# Mutating a nanobody against a PTS EIIB protein

The target is a PTS EIIB type-4 domain-containing protein from Lactobacillaceae.

Target sequence: MITLFRIDDRLIHGQVAMAWSRAAKADVIIAVDNTAANNKVQKMALMMAKPSGVGVEIVDTKNFPDIFYKYKHKNVMLVVGNPIEAKTIIDGLDKDTNFAVNLGNLKSGEKKERISESIYVTPEEKDSLNQIKDMGIKIFIQGTPTSKKVYY

Starting nanobody, numbered sequentially: QVQLVETGGGLVQPGGSLRLSCTASGFTFSFYPMNWVRQAPGKGLEWLSSILGSSGIPTYADSVKGRFTISRDNAKNTLYLQMNSLQPDDTAVYFCARASLSSRSDGFAYWGQGTQVTVSS

Here is the predicted structure of the unmutated complex.
């Protein structure tokens, strides 16, 4: 069961990951990022950042379904590195899967639009967020569990 | 809506072979593990085999290991069961089935209508 679906380009980041995993009552964090999953150094760094007492899996979008099935009976905190890969994951899930999307962090960069303090998106990423919203899935901007929640 | 349709059943003599197919629609086929289950006359459901969506890693019940081979073609949205060395006690209705990933339940949420396999001289 997905207890948190978060978009965060840092994937597993220090005290933020600990706070969110506790808020989500997570047994496991599944981090989905096509770049990180295929980079051994980045995977090792992410494993070192895992919250105590919480499992971590780092996968690409191709292997996500098999890993998610392994943990279907557990509380899963899902963290996806960008909205495009998040849309890919959502497209594969059954329509009766119940979750909202936490838009947590997307760093600034060239050709990105700022939609909130810590949320910068390319046109393609914005299209993906709009498609998720059009599917009836609520998207909320919240960096930490104690921050103000703002709906997208 | 999820739909599963089995084909390929029929009458075969002992020692014979059959290949079953299950055509899937209404969901992203490669996302989900797929399963074969059978029900012999007057008996309960028996799980036979599963195959993972992306990796294609199969598992088998001991009763069919070595005789049955599960496979899938994700480009054609089709699941297969190759059945060799068939014996009269393999006579059953054969179903393809899929779990729901939104449920903590261990059971299968989606079933085909089944295809009859009869092994008889």
């Amino acid at each position: 069961m997905i207890t948190l679906f978060r978009i965060d380009d840092r994937l597993i980041h220090g005290q933020v990951a600990m706070a969110w995993s506790r808020a989500a009552k997570a047994d496991v964090i599944i981090a989905v990022d096509n770049t990180a999953a295929n980079n051994k150094v980045q995977k090792m760094a992410l494993m070192m950042a895992k919250p105590s007492g919480v499992g971590v899996e780092i996968v690409d979008t191709k292997n996500f379904p098999d890993i998610f099935y392994k943990y279907k009976h557990k509380n899963v905190m899902l963290v996806v590195g960008n909205p495009i890969e998040a849309k890919t994951i959502i497209d594969g899930l059954d329509k009766d899967t119940n979750f909202a999307v936490n838009l947590g962090n997307l760093k600034s960069g060239e050709k990105k639009e700022r939609i909130s303090e810590s949320i910068y998106v390319t046109p393609e990423e914005k299209d993906s967020l709009n498609q998720i919203k059009d599917m009836g899935i609520k998207i909320f901007i919240q960096g930490t569990p104690t921050s103000k929640k703002v709906y997208y | 809506q999820v739909q599963l349709v089995e084909t390929g059943g029929g009458l075969v003599q002992p020692g014979g072979s059959l290949r079953l197919s299950c055509t899937a629609s209404g969901f992203t086929f490669s996302f989900y593990p797929m399963n074969w289950v059978r029900q012999a006359p007057g008996k309960g459901l028996e799980w036979l085999s599963s195959i993972l969506g992306s990796s294609g890693i199969p598992t088998y019940a001991d009763s069919v290991k070595g005789r049955f081979t599960i496979s899938r073609d994700n480009a054609k949205n089709t699941l297969y069961l190759q059945m060799n060395s068939l014996q009269p006690d393999d006579t059953a209705v054969y179903f393809c089935a899929r779990a729901s990933l939104s449920s903590r339940s261990d059971g299968f949420a989606y079933w085909g209508q089944g295809t009859q396999v009869t092994v008889s001289s």

Every structure and outcome here comes from computation, not measurement.

## Round 1: Ser54 to Glu

What does glutamate do at the binder's CDR2 position 54?

Prediction: It underperforms the starting design in silico. Glu54 rests against target Lys62 but loses serine's hydrogen bond to that residue's backbone. Its negative charge may also sit poorly beside target Asp66.

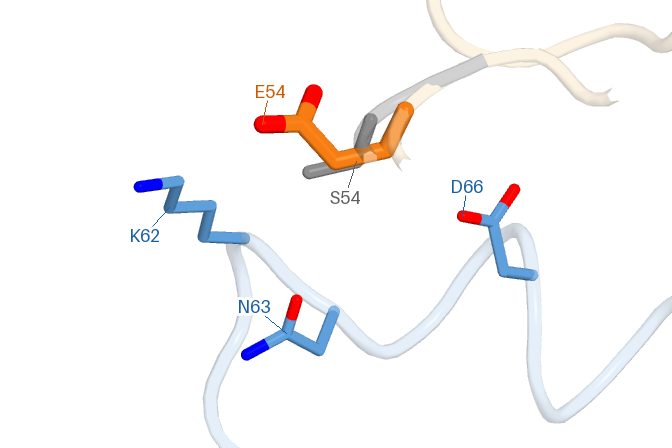
Ser54 to Glu, with the old side chain gray, the new one orange, and target Lys62, Asn63 and Asp66 blue. In every panel, a dashed line is a polar contact in that particular model; the description keeps to bonds found in a majority of the models.

## Round 2: Phe31 to Trp, Ser55 to Glu, Asp106 to Tyr

What if each binding loop receives a larger side chain?

Prediction: Predicted affinity decreases sharply. Glu55 loses both backbone and side-chain hydrogen bonds to target Asp66. Trp31 trades target Leu93 for Ile89, and Tyr106 touches target His73 without the former hydrogen bond. Any of these could contribute.

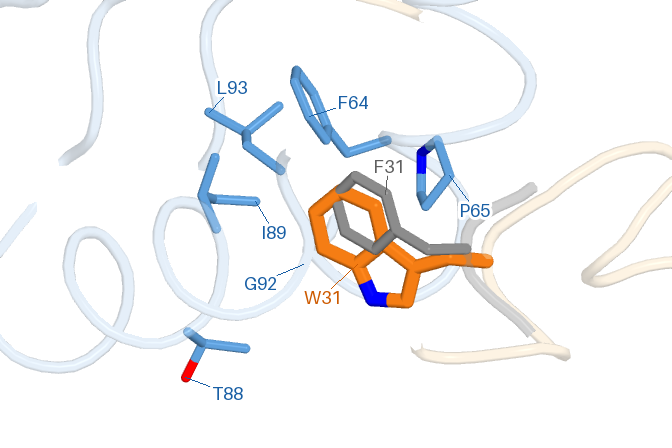
Phe31 to Trp beside target Phe64, Pro65, Ile89, Gly92 and Leu93.

## Round 3: Pro33 to Arg, Ser54 to Tyr, Leu101 to Val

How do these mutations fare together?

Prediction: They bring a large predicted loss. In the reference, Pro33 and Leu101 meet target Tyr69, while Ser54 bonds to target Lys62 and Asp66. The mutant cannot be placed reliably, so its contacts offer no explanation.

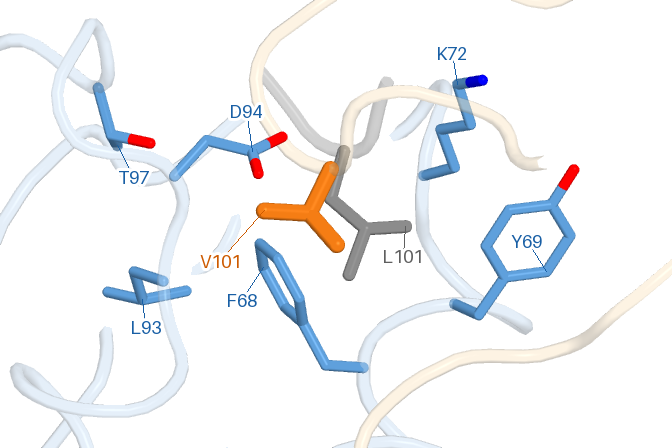
Leu101 to Val with target Phe68, Tyr69 and Lys72.

## Round 4: Leu101 to Lys

Does lysine suit this CDR3 position?

Prediction: It is predicted to destabilize the complex. Leucine lies against target Phe68, Tyr69 and Lys72, whereas lysine keeps only Phe68, possibly repelled by Lys72. Binder Ser102 also lets go of target Asp96 and Thr97.

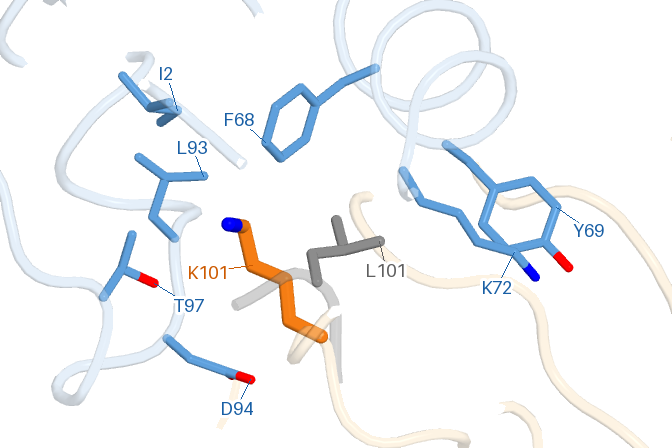
Leu101 to Lys near target Phe68, Tyr69, Lys72 and Thr97.

## Round 5: Gly53 to Ala

What does an added methyl group do in CDR2?

Prediction: The mutant outperforms the starting design in silico and becomes the reference. Position 53 keeps its backbone hydrogen bond to target Asp66, and binder Phe31 loses target Leu93, so contacts do not explain the gain. Alanine may steady the loop by restricting its backbone.

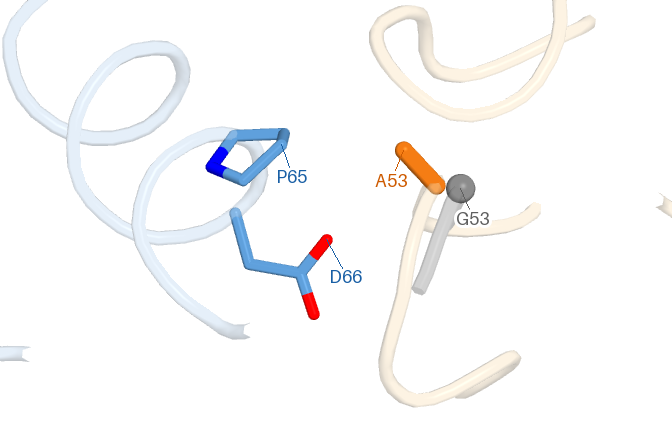
Gly53 to Ala beside target Pro65 and Asp66.

## Round 6: Ser55 to Arg

How does a positive charge fare near target Asp66?

Prediction: The result is a predicted loss. Arg55 retains the backbone hydrogen bond to Asp66, but serine's side-chain bond disappears and no salt bridge replaces it. A short hydroxyl seems to fit better than a long charged group.

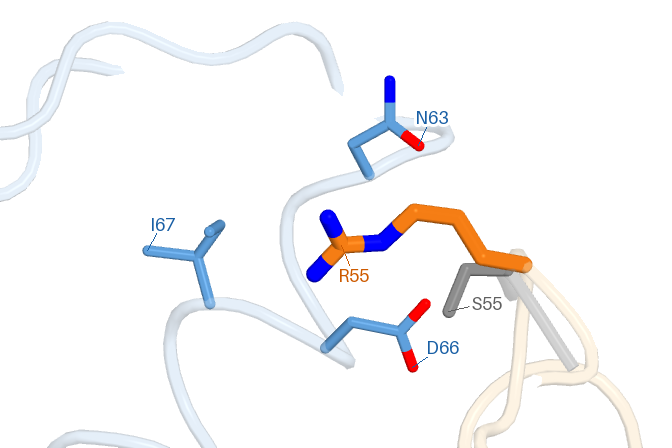
Ser55 to Arg near target Asn63, Asp66 and Ile67.

## Round 7: Ser55 to Asp

And a negative charge in the same place?

Prediction: Predicted affinity decreases steeply. Asp55 gives up serine's bonds to target Asp66 and finds no lasting partner, plausibly because the carboxylates repel. The nanobody shifts, and its Phe31 leaves target Phe64 and Ile89.

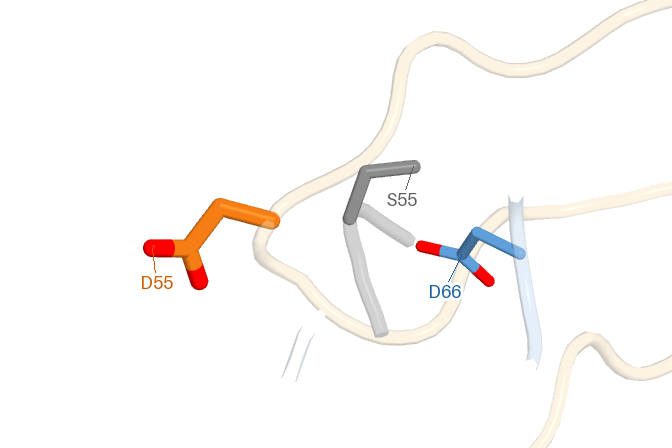
Ser55 to Asp with target Asp66.

## Round 8: Ser30 to Tyr

What does an aromatic ring do at this CDR1 position?

Prediction: Predicted affinity is essentially unchanged, and the reference keeps Ser30. Serine only grazes target Pro65 and tyrosine makes no consistent contact, suggesting a peripheral position.

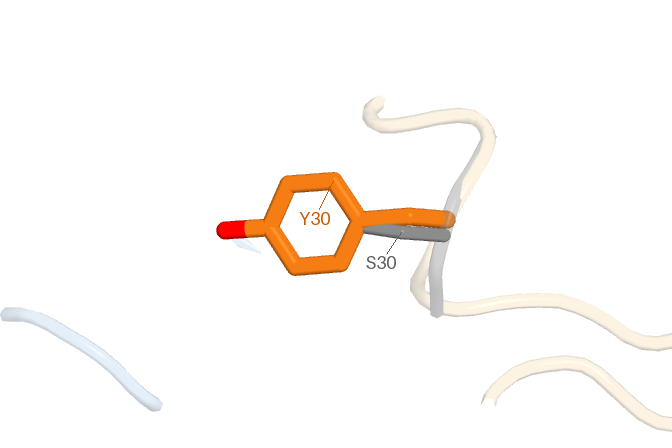
Ser30 to Tyr, with no target residue near enough to draw.

## Round 9: Ser54 to Gly

What happens without a side chain at position 54?

Prediction: The mutant underperforms in silico. The backbone bond to target Asp66 survives, but the bond to the target's Lys62 backbone goes, as it does with glutamate. Binder Leu101 also loses target Lys72. Extra loop flexibility may add to the cost.

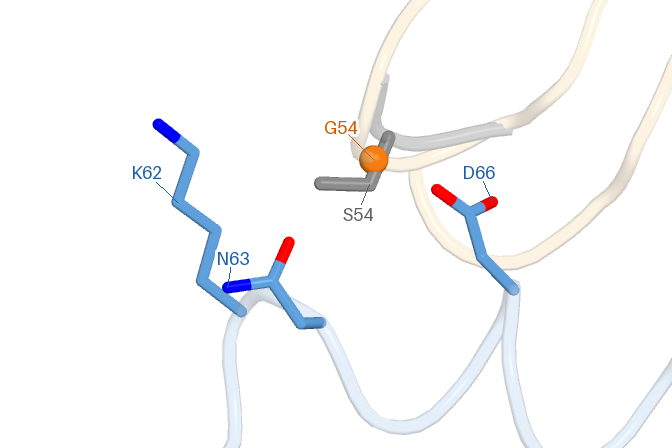
Ser54 to Gly beside target Lys62, Asn63 and Asp66.

## Round 10: Phe31 to Tyr, Ala53 to Asn, Asp106 to Glu

What comes of added polar groups and a longer acid?

Prediction: They are predicted to destabilize the complex considerably. Tyr31 gains a hydrogen bond to the target's Thr88 backbone, and Asn53 gains one to target Asp66. However, Glu106 no longer bonds to target His73, nor binder Ser54 to target Lys62. New hydrogen bonds do not guarantee a better design.

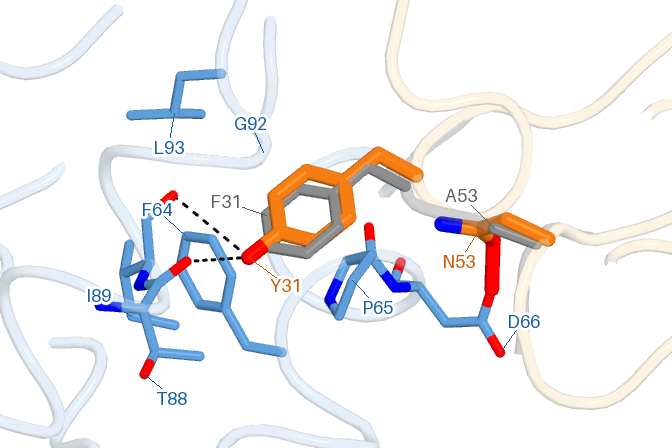
Phe31 to Tyr and Ala53 to Asn near target Phe64, Pro65, Asp66 and Thr88.

## Round 11: Leu52 to Phe, Ala53 to Gly, Ser54 to Gly

How does CDR2 respond to a ring followed by two glycines?

Prediction: A large predicted loss follows. Phe52 lacks leucine's contact with target Tyr69, Gly53 no longer bonds to target Asp66, and Gly54 drops target Lys62. The loop may be too flexible, though only Gly54 has been tested alone against this reference.

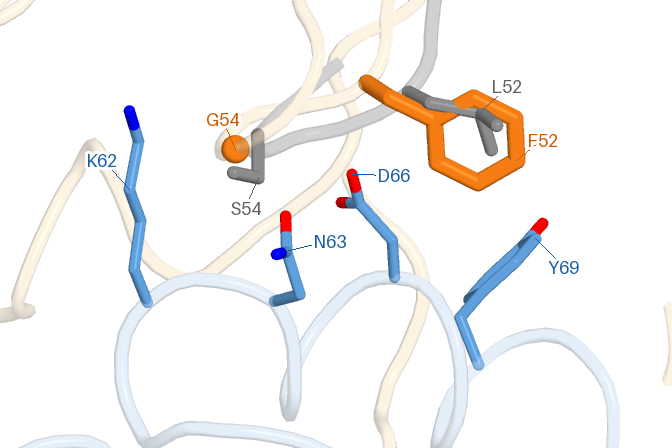
Ser54 to Gly and Leu52 to Phe with target Lys62, Asn63, Asp66 and Tyr69.

## Round 12: Leu101 to Tyr

Does tyrosine suit position 101?

Prediction: Predicted affinity increases, and Tyr101 joins Ala53 in the reference. Its target partners remain Phe68, Tyr69 and Lys72. The broad ring probably covers these aromatic residues and the lysine's hydrocarbon stem more fully than leucine does.

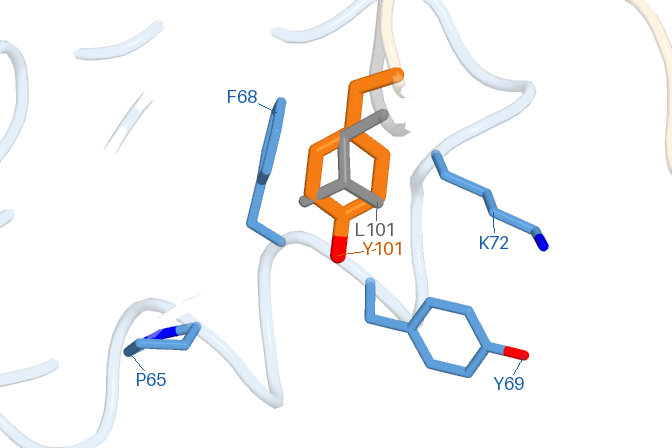
Leu101 to Tyr beside target Pro65, Phe68, Tyr69 and Lys72.

## Round 13: Ser54 to Gly, Ser102 to Val, Ser105 to Pro

What follows from replacing three serines?

Prediction: The mutant underperforms by a wide margin in silico. Gly54 again forfeits the bond to target Lys62, and Val102 cannot reproduce serine's bond to target Asp96. Position 105 only brushes target His73 either way, although proline could constrain the loop.

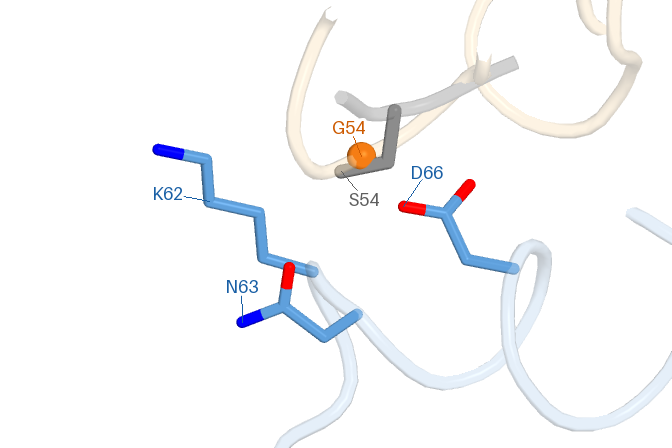
Ser54 to Gly with target Lys62, Asn63 and Asp66.

## Round 14: Ser54 to Ala, Ala99 to Glu, Ser102 to Asn

How does a less polar CDR2 combine with a more polar CDR3?

Prediction: The combination is predicted to stabilize the complex, and all three mutations enter the reference. Where Ala99 has no stable contact, Glu99 hydrogen-bonds to target Tyr69 and forms a salt bridge with target Lys72. Asn102 keeps the bond to target Asp96 and adds one to Thr97. These additions may outweigh Ala54's lost bond to target Lys62, but no mutation is isolated here.

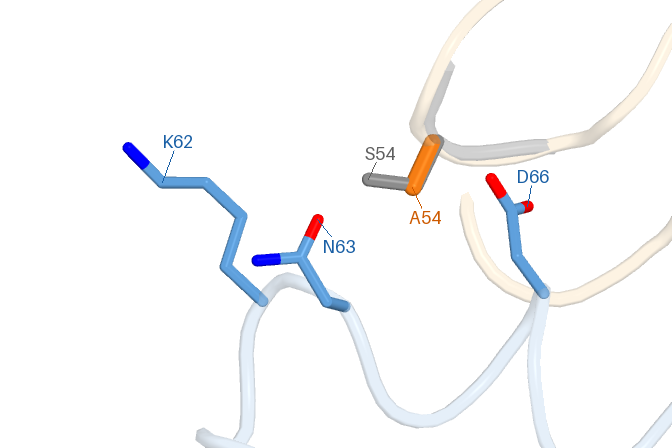
Ser54 to Ala near target Lys62, Asn63 and Asp66.

## Round 15: Asn102 to Thr

How does threonine compare at position 102?

Prediction: The designs are about level in silico, so Asn102 stays. Threonine still touches target Asp96 and Thr97 but bonds only to Asp96, suggesting that the Thr97 bond is dispensable.

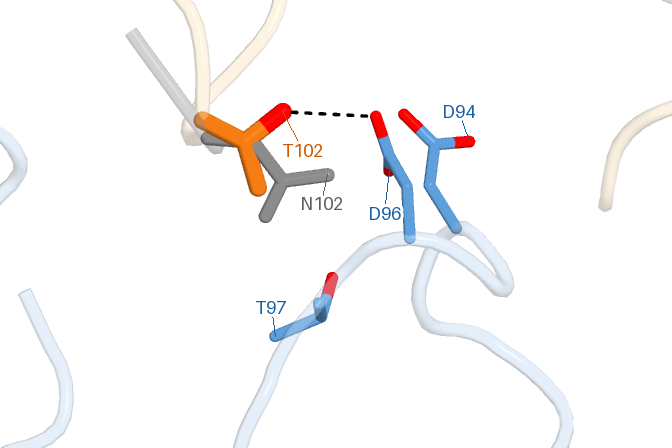
Asn102 to Thr beside target Asp94, Asp96 and Thr97.

## Round 16: Pro33 to Leu, Ala54 to Gly, Tyr101 to Phe

What do these nonpolar replacements do together?

Prediction: Predicted affinity decreases greatly. Leu33 and Gly54 keep their positions' contacts, but Phe101 exchanges target Tyr69 and Lys72 for Phe64, Pro65 and Leu93. Binder Asn102 also loses target Asp96. This rearrangement may be costly, but it cannot be pinned on the missing hydroxyl alone.

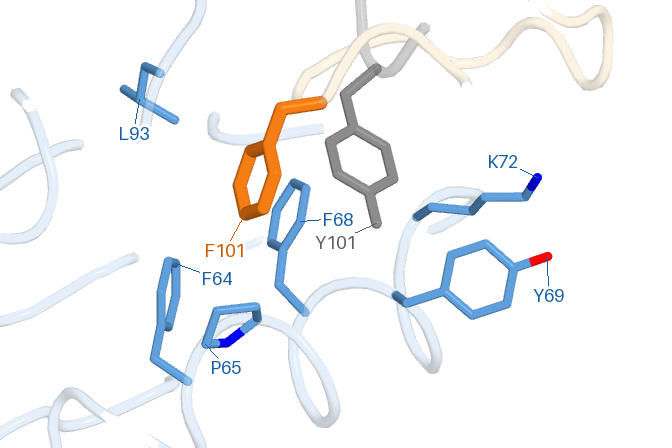
Tyr101 to Phe among target Phe64, Pro65, Phe68, Tyr69, Lys72 and Leu93.

## Round 17: Arg104 to Asn

What does a shorter, neutral side chain do here in CDR3?

Prediction: Predicted affinity holds roughly steady, and Arg104 remains. In the reference it merely skims target Met1 and His73, so little seems lost when asparagine makes no persistent contact.

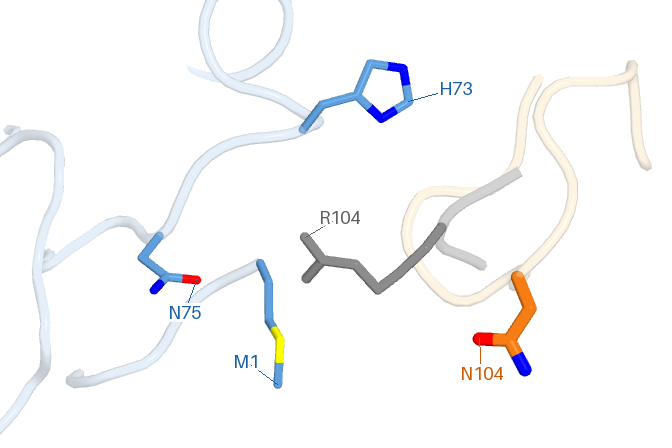
Arg104 to Asn with target Met1, His73 and Asn75.

## The resulting design

The best design comes from round 14 and far outperforms the start in silico. It carries Gly53 to Ala, Ser54 to Ala, Ala99 to Glu, Leu101 to Tyr and Ser102 to Asn.

Final sequence: QVQLVETGGGLVQPGGSLRLSCTASGFTFSFYPMNWVRQAPGKGLEWLSSILAASGIPTYADSVKGRFTISRDNAKNTLYLQMNSLQPDDTAVYFCARESYNSRSDGFAYWGQGTQVTVSS

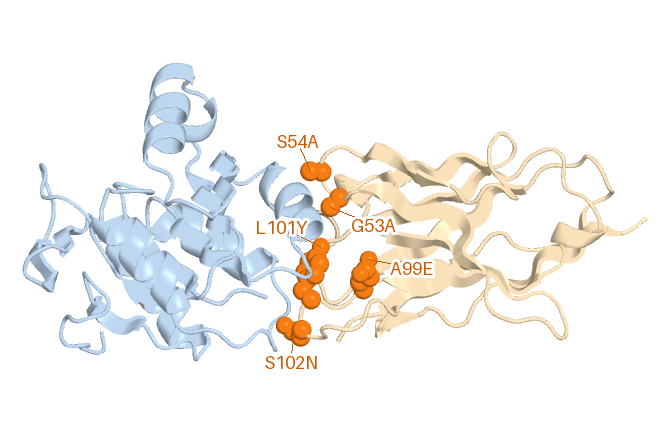
The whole final complex, with the target pale blue, the binder pale orange and the mutated side chains as orange spheres.

## What this target wants

The predictions favor small CDR2 residues whose backbones bond to target Asp66: alanine at binder position 53, serine at 55, and serine or, in the final combination, alanine at 54.

In CDR3, they favor Tyr101 against target Phe68, Tyr69 and Lys72, and a hydrogen-bond donor at 102 for target Asp96. Glu99 complements target Tyr69 and Lys72, though its separate contribution is untested.

The modelled interface also rests on binder Phe31 against target Phe64, Pro65 and Ile89, binder Tyr32 and Arg98 at target Asp94, binder Pro33 and Leu52 at target Tyr69, and binder Asp106 at target His73. None of these is mutated alone.

The predictions argue against acids at binder positions 54 and 55, glycine at 54, arginine at 55 and lysine at 101.